Recognition of an Mce-associated membrane protein by a minibinder

A tryptophan lay among phenylalanine and leucine side chains on the helical face of the target, an Mce-associated membrane protein from Pseudonocardiaceae. A 77-residue minibinder was set against this surface and altered in rounds, each compared with the best design so far, called the baseline. All structures were computed, and every statement about binding was a prediction from a modeled interface, not a measurement.

Target sequence: MLGVAAVVVAAGFAGWSGWTWWDADQTAAREAALDSGRRAIATFNTLDYRRIDEGLDRWQRVSTGALTDELRQTGEGSRKQIEQAKTVTEGRVLDAAITEFDPPRATVIAAVEIVVTPDGGQPVTKRSRMRAELVRTDTGWKVGALGQIPAGAV

Starting binder: SLREILRSFIRELKEARREGRSSSFLFHFFQFLAPGFDPEVTDAFMEFWNSRPPEEILEMSEEEILEAFDRYLEERR

Co-folded model of the target and the binder:
Amino acid sequence: MLGVAAVVVAAGFAGWSGWTWWDADQTAAREAALDSGRRAIATFNTLDYRRIDEGLDRWQRVSTGALTDELRQTGEGSRKQIEQAKTVTEGRVLDAAITEFDPPRATVIAAVEIVVTPDGGQPVTKRSRMRAELVRTDTGWKVGALGQIPAGAV
Amino acid sequence: SLREILRSFIRELKEARREGRSSSFLFHFFQFLAPGFDPEVTDAFMEFWNSRPPEEILEMSEEEILEAFDRYLEERR
Repeated sequence: MLGVAAVVVAAGFAGWSGWTWWDADQTAAREAALDSGRRAIATFNTLDYRRIDEGLDRWQRVSTGALTDELRQTGEGSRKQIEQAKTVTEGRVLDAAITEFDPPRATVIAAVEIVVTPDGGQPVTKRSRMRAELVRTDTGWKVGALGQIPAGAV
Repeated sequence: SLREILRSFIRELKEARREGRSSSFLFHFFQFLAPGFDPEVTDAFMEFWNSRPPEEILEMSEEEILEAFDRYLEERR
């Protein structure tokens, strides 16, 4: 009789312990996706025309899949435009949120501030909202797709 | 200049279209990283660019495309 009760209590404790551990692990994974999304979105809006290769390499490192291939192709085709623009851009995420979290996928939206400084000119501040579709890889959360969210009517 | 920068993007957009390449990241760079462009101008250009038959745009010169975009902007108001 006592042995059966002990087994039931131990099974209950093991089940409850596994549930709480699973819940904490999901919270940590969600926060990692958000942090990765914030950093990646800032990265995609940061480029120095004097160090184009370094900037594009950082963009590729935060991306995965078909987006990485597109960035490589576009970077090669866009080099002249970047050099002609003669700008330094610095992206900063003002606020971000996860809108979908379904590992290995997640979606982050962010409000972004971009300071564009032309060579010999005054900085201009732009604001936009962006969506990043993330995929978990062996090396962390990476961006598989990036897009602008239209401002819409007020 | 803004017009010269836009002309350069038109050139690259035409090349990508001729080669069947995606241009989504060219629009990202144009929209956020070039001076003097804001999201409203870039959205309007994207609408204009996609509203025309691809073969028509490829036959137009860069200057003809710029002039057509100027007309598109005036009509949009």

At the start, the binder's second helix placed Phe25 against that tryptophan, the target's Trp59, while its first helix lay beside the target's Gln81 and a loop reached the target's Lys126. Of the residues named here, those numbered 43 or lower belonged to the binder, and those numbered 44 or higher to the target.

The first round changed phenylalanine 29 to glutamine and leucine 33 to tyrosine, both in the second helix. Phe29 had rested against the target's Ile82, while Leu33 had no regular partner. Predicted binding was about the same. Gln29 only brushed Thr74 and Ser78, and Tyr33 took over the contact with Ile82, so one ring may have stood in for the other.

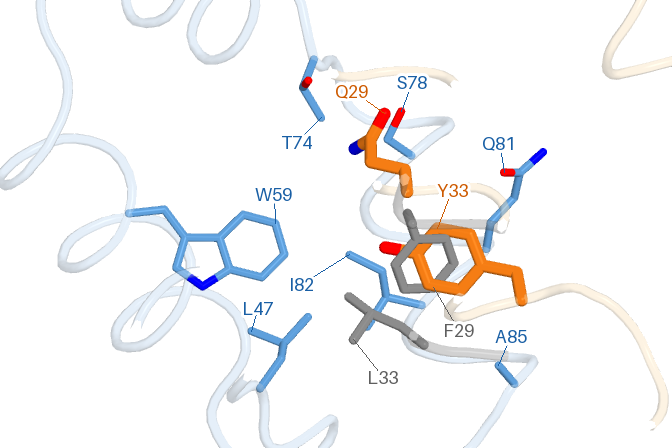
Phenylalanine 29 to glutamine and leucine 33 to tyrosine, with old side chains gray, new ones orange, and target residues including Thr74, Ser78 and Ile82 blue. The close-ups each come from a single predicted structure, whose polar contacts are dashed; the text counts only contacts that most of the models share.

Next, phenylalanine 29 to serine was tried alone, again removing the ring that met the target's Ile82. The swap left predicted binding essentially unchanged. The small serine made no lasting contact, and the binder's Phe25 lost its packing against Phe44. Even without a substitute ring, this design apparently depended little on Phe29.

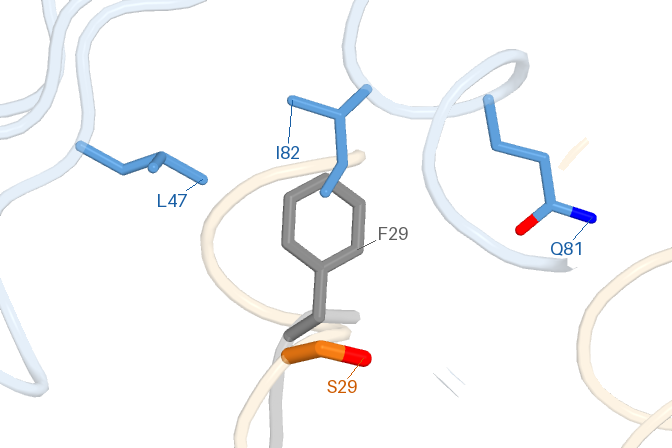
Phenylalanine 29 to serine, near the target's Leu47, Gln81 and Ile82.

The third round took alanine 34 to tyrosine and proline 35 to threonine, in the loop after the second helix. The Ala34 backbone had hydrogen-bonded to the target's Lys126, and Pro35 had leaned on Thr87. No clear change in predicted binding followed. Tyr34 hydrogen-bonded to Gln81 and Thr35 grazed Val116, while the binder's Phe32 reached Leu47 and its Asp43 formed a salt bridge with Lys126. The loop seemed to have traded contacts of similar worth.

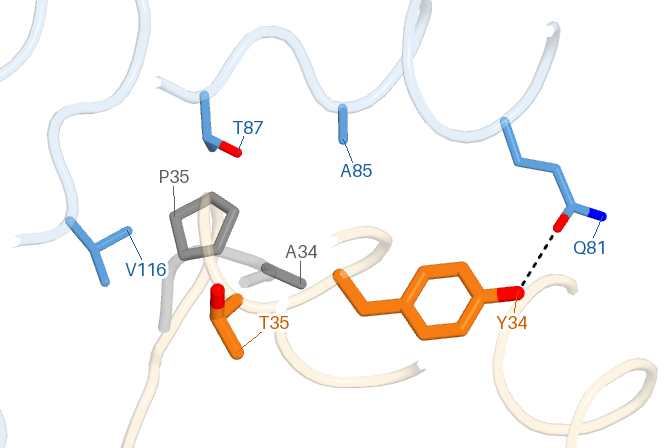
Alanine 34 to tyrosine and proline 35 to threonine, with the target's Gln81, Thr87 and Val116.

Phenylalanine 25 to arginine replaced a ring surrounded by the target's Phe44, Trp59, Leu67, Glu70, Leu71 and Thr74. Predicted binding held level. Arginine gave up the aromatic partners but kept the others, adding a salt bridge with Glu70 and a hydrogen bond to the Leu146 backbone. Its hydrocarbon stem and charged tip may together have made up for the ring.

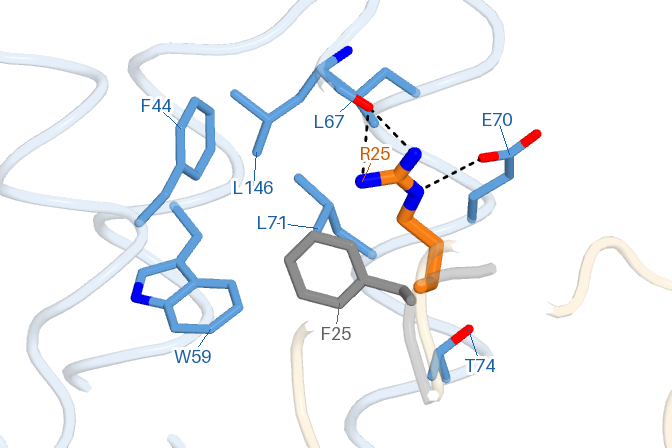
Phenylalanine 25 to arginine, among the target's Phe44, Trp59, Glu70 and Leu146.

The fifth round paired leucine 26 to phenylalanine, in the second helix, with phenylalanine 37 to isoleucine, in the loop. Leu26 had lain against the target's Thr74, and the Phe37 backbone had hydrogen-bonded to Lys126. The pair was predicted to bind much like the baseline. Phe26 still met Thr74 and Ile37 only skimmed Lys126, suggesting that extra bulk at position 26 found nothing more to cover.

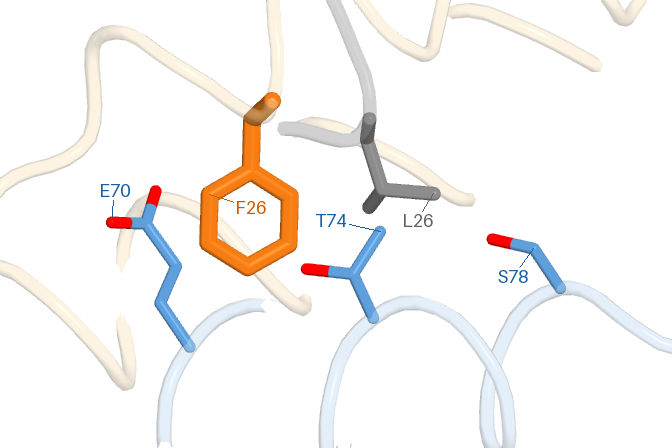
Leucine 26 to phenylalanine, beside the target's Glu70, Thr74 and Ser78.

Serine 23 to arginine, in the loop before the second helix, came with proline 39 to alanine, in the third helix. Ser23 had lightly touched the target's Glu70, and Pro39 had no settled contact. Predicted binding hardly moved. Neither new residue engaged the target, so a positive charge introduced near a glutamate did not guarantee a salt bridge.

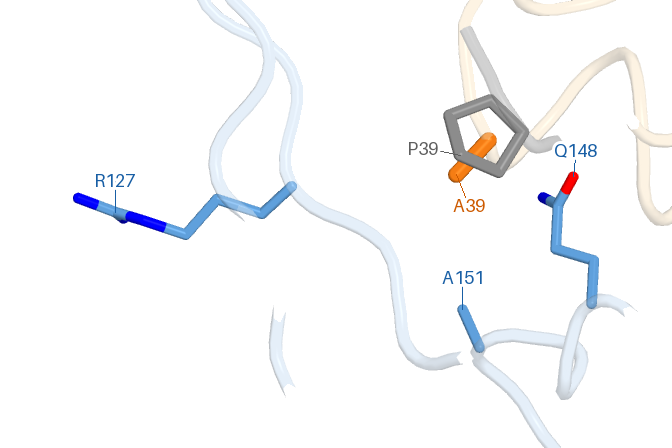
Proline 39 to alanine, with the target's Arg127, Gln148 and Ala151.

In the seventh round, phenylalanine 25 to asparagine put a short amide where the ring had met the target's Phe44, Trp59 and neighboring leucines. Predicted binding was neither stronger nor weaker. Asn25 lost that packing and hydrogen-bonded to Glu70, while the binder's Phe29 gained Gly75 and its Phe32 gained Leu47. These additions may have offset the loss.

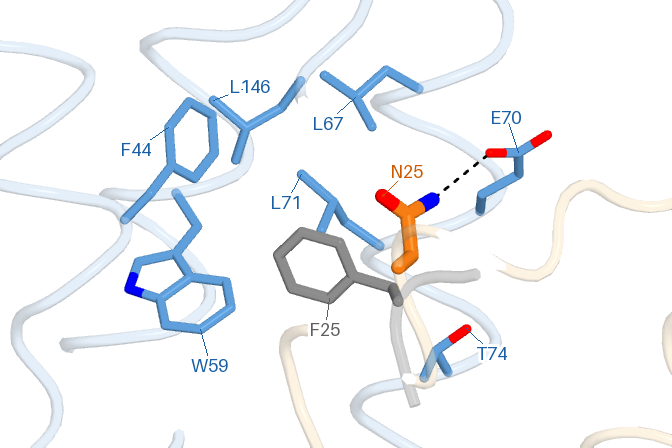
Phenylalanine 25 to asparagine, among the target's Phe44, Trp59, Leu67 and Glu70.

Phenylalanine 25 to methionine, still on the starting design, exchanged the ring in that largely nonpolar pocket for an unbranched, sulfur-containing chain. Predicted binding was stronger, and this design became the baseline. Met25 kept all the ring's partners and the backbone hydrogen bond to the target's Glu70, and the binder's Phe29 gained Gly75. That gain had also appeared with arginine and asparagine, so it was unlikely to be the whole cause. Methionine probably suited the pocket by being both nonpolar and flexible, a combination the other residues lacked.

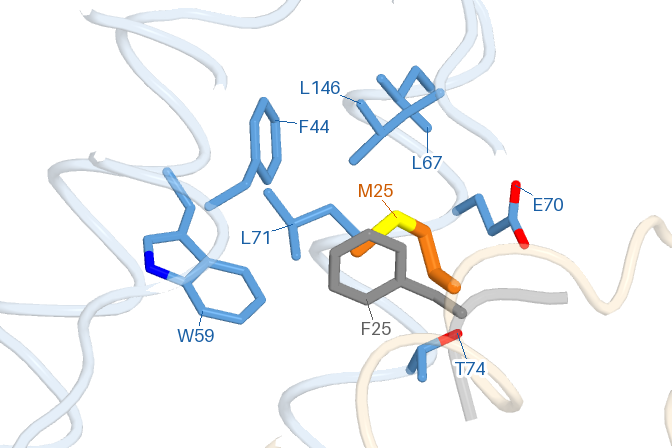
Phenylalanine 25 to methionine, among the target's Phe44, Trp59, Leu67 and Leu71.

The ninth round combined serine 22 to asparagine with methionine 25 to arginine. In the new baseline, the loop residue Ser22 just reached the target's Glu70, while Met25 occupied the pocket. The result was weaker predicted binding, and the binder could not be placed reliably enough to read its contacts. Losing methionine was a plausible cause, since arginine had only matched phenylalanine, but Asn22 could have contributed.

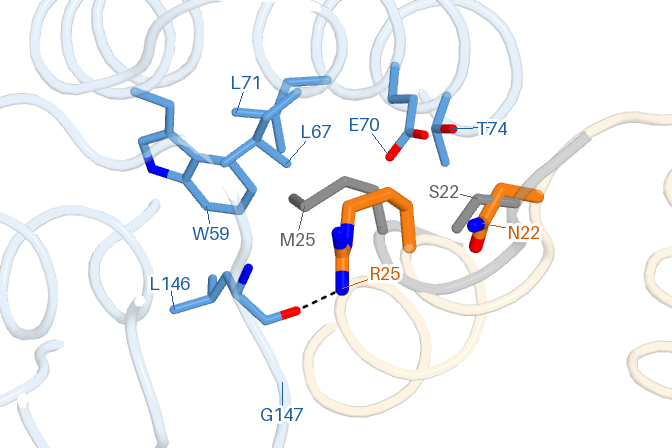
Serine 22 to asparagine and methionine 25 to arginine, near the target's Trp59, Glu70 and Leu146.

Phenylalanine 29 to glutamine then returned by itself. With Met25 present, the ring lay against the target's Leu56, Trp59, Leu71, Thr74, Gly75, Ser78 and Ile82. Predicted binding stayed about where it was. Gln29 retained Trp59 and hydrogen-bonded to Ser78, and the binder's His28 gained Leu146. A satisfied amide may have compensated for much of the lost packing.

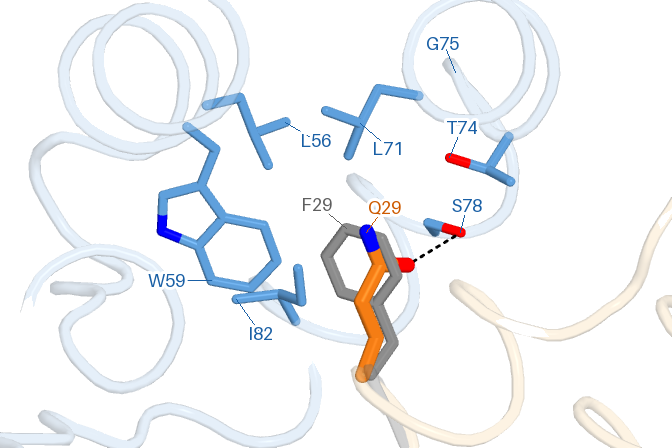
Phenylalanine 29 to glutamine, with the target's Trp59, Ser78 and Ile82.

The eleventh round joined methionine 25 to asparagine with phenylalanine 32 to alanine. Met25 had filled the pocket by the target's Trp59, and Phe32, two helical turns along, had faint contacts with Asn45, Thr89 and Ile114. Predicted binding weakened, and no dependable arrangement of the complex emerged. Both swaps removed nonpolar surface from one face of the helix, a likely cause, though their shares could not be separated.

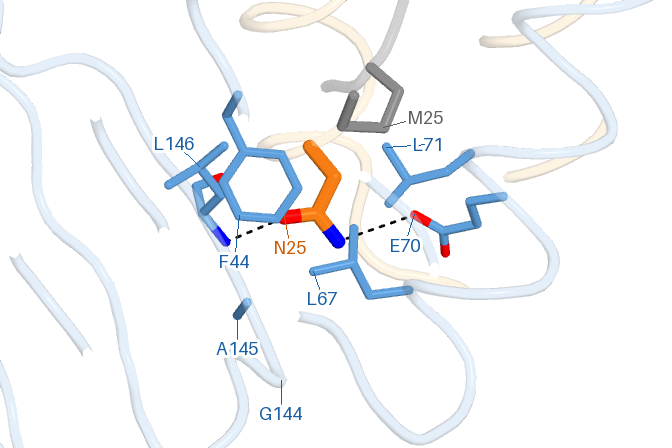
Methionine 25 to asparagine, near the target's Phe44, Leu67, Glu70 and Leu71.

In the first helix, glutamate 12 to tyrosine replaced a side chain that only grazed the target's Gly77 and Gln81. This made no appreciable difference to predicted binding. Tyr12 settled against Gly77, but the binder's Met25 lost Thr74 and its Phe29 lost Gly75, so a gain at the rim may have been canceled nearer the center.

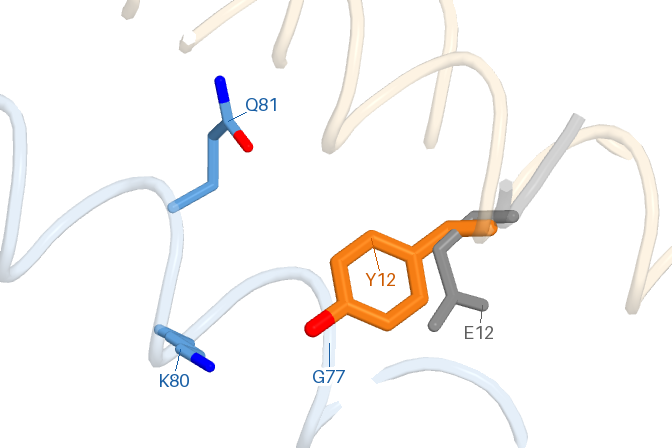
Glutamate 12 to tyrosine, beside the target's Gly77, Lys80 and Gln81.

Leucine 26 to phenylalanine was repeated, now with phenylalanine 37 to tyrosine. Leu26 had touched the target's Thr74, and Phe37 had no persistent contact in this baseline. Predicted binding remained comparable. Phe26 once more met only Thr74, and Tyr37 scarcely reached Lys126, so neither seemed to add useful surface.

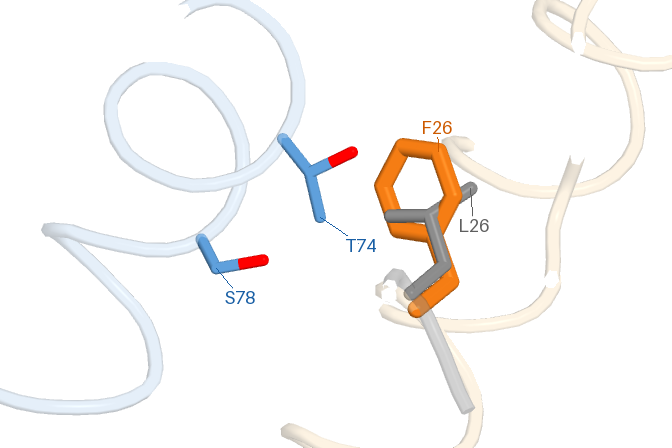
Leucine 26 to phenylalanine, with the target's Thr74 and Ser78.

The fourteenth round changed serine 24 to methionine and proline 39 to alanine. Ser24, at the start of the second helix, had hydrogen-bonded to the target's Glu70 through both backbone and side chain, and Pro39 by now rested on Lys126. The variant matched the baseline in predicted binding. Met24 kept only the backbone bond and Ala39 lost contact, implying that the hydroxyl and the proline ring were dispensable.

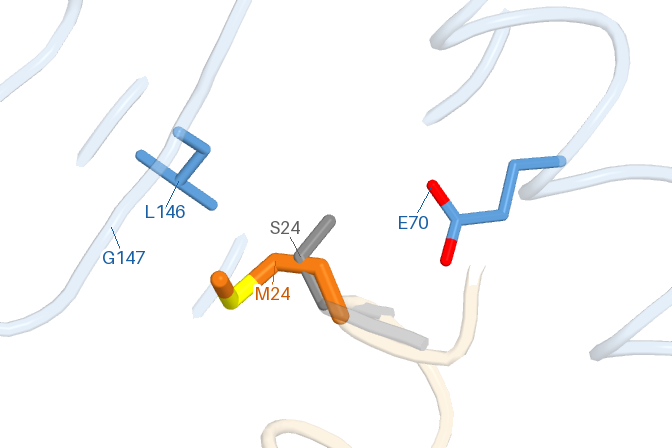
Serine 24 to methionine, near the target's Glu70, Leu146 and Gly147.

Glutamate 12 to arginine reversed the charge of the residue that sat loosely by the target's Gly77 and Gln81. Predicted binding strengthened, and Arg12 joined Met25 in the baseline. The arginine lay along Gly77 and Ser78, hydrogen-bonding to Ser78 and to the backbone of Thr74 and Gly77, while the binder's His28 gained Leu146. Glycine leaves a helix backbone exposed, and arginine's long reach and multiple donors probably exploited those carbonyl oxygens as glutamate and tyrosine could not.

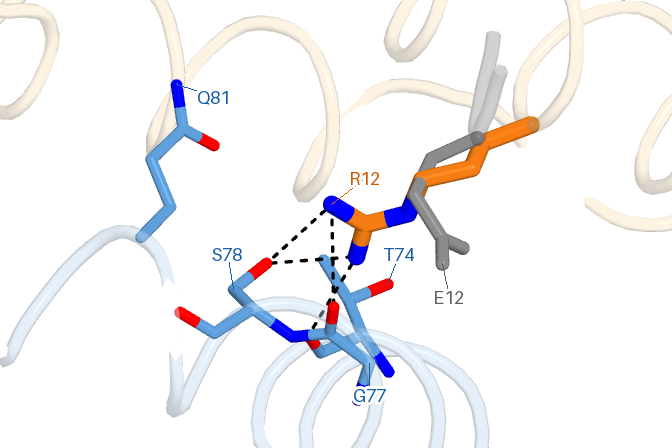
Glutamate 12 to arginine, with the target's Thr74, Gly77, Ser78 and Gln81.

Histidine 28 to methionine altered the middle of the second helix, where the histidine had hydrogen-bonded to the backbone of the target's Phe44 and nestled against Phe44, Trp59, Met130 and Leu146. Little changed in predicted binding. Met28 preserved the packing without that bond, and the binder's Ser24 lost a hydrogen bond to Glu70. Filling this space may have mattered more than the polar link.

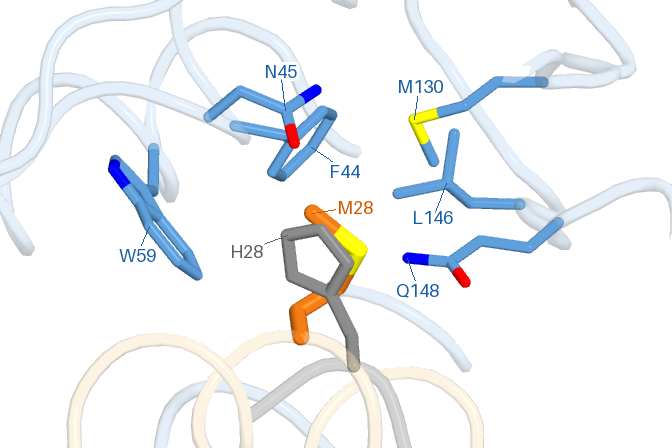
Histidine 28 to methionine, among the target's Phe44, Trp59, Met130 and Leu146.

The seventeenth round brought leucine 33 to isoleucine together with aspartate 43 to isoleucine. Leu33 had met the target's Ile82, and Asp43, in the third helix, had brushed Pro150 and Ala151. Predicted binding was much stronger, and both swaps were carried forward. Ile33 lay against Ser78 and Gln81, and Ile43 against Gln148 and Pro150. The binder's Phe32 gained Ile82 and its Pro35 backbone bonded to Lys126, although its Gln31 lost a hydrogen bond to Gln148. A nonpolar side chain likely suited Pro150 better than a carboxylate, and the different branching at position 33 may have made room for Phe32, but neither swap was tested alone.

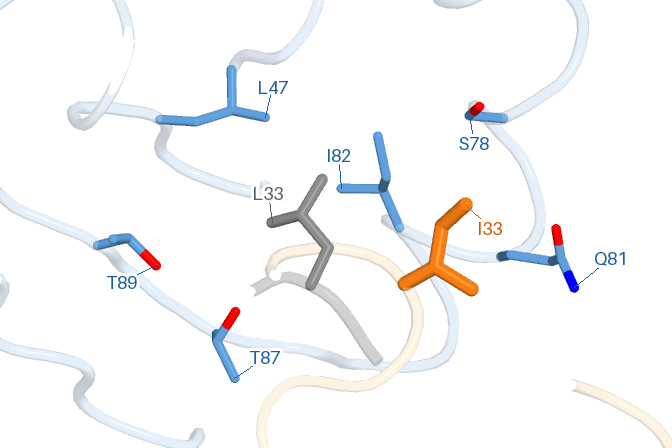
Leucine 33 to isoleucine, beside the target's Ser78, Gln81 and Ile82.

Phenylalanine 32 to isoleucine replaced a ring that now contacted the target's Asn45, Leu47, Trp59, Ile82 and Thr89. Predicted binding became much weaker. Ile32 packed against only Leu47 and Trp59, with a backbone hydrogen bond to Thr89. The binder's His28 lost packing with Phe44 and Leu146, and its Arg21 lost a hydrogen bond to Gln73, although its Ile5, Ser8 and Phe29 found new contacts. The shorter, branched side chain probably could not span the site and let the binder shift.

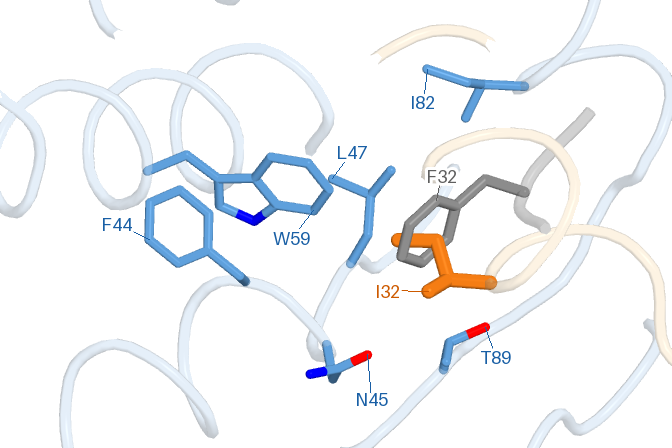
Phenylalanine 32 to isoleucine, among the target's Asn45, Leu47, Trp59, Ile82 and Thr89.

The best design was therefore that of the seventeenth round, carrying Arg12, Met25, Ile33 and Ile43. Its interface was modeled with confidence, and its predicted binding was much stronger than at the start.

Final binder: SLREILRSFIRRLKEARREGRSSSMLFHFFQFIAPGFDPEVTIAFMEFWNSRPPEEILEMSEEEILEAFDRYLEERR

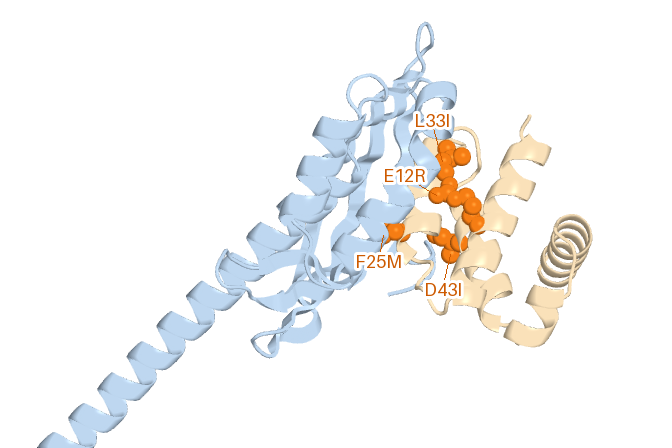
The whole final complex, with the target pale blue, the binder pale orange, and side chains that differ from the start as orange spheres.

For this target, the predictions favored a helix presenting binder positions 25, 28, 29 and 32 to the nonpolar surface around the target's Trp59. Position 25 did best with flexible, nonpolar methionine, and position 32 with a broad aromatic ring. Position 28 accepted histidine or methionine, and position 29 tolerated glutamine despite the ring's extensive contacts. Around this core, the predictions favored arginine at position 12 to bond with the target's backbone near Gly77, and isoleucines at 33 and 43, taken as a pair, to cover the patches by Ser78 and Pro150. Hydrogen bonds from the start of the helix to the target's Glu70 persisted in the final design, while added bulk at position 26 and the loop swaps brought no predicted gain. The changes to avoid were shrinking the ring at position 32 and, on the evidence of both single and paired swaps, giving up Met25 for a polar or charged side chain.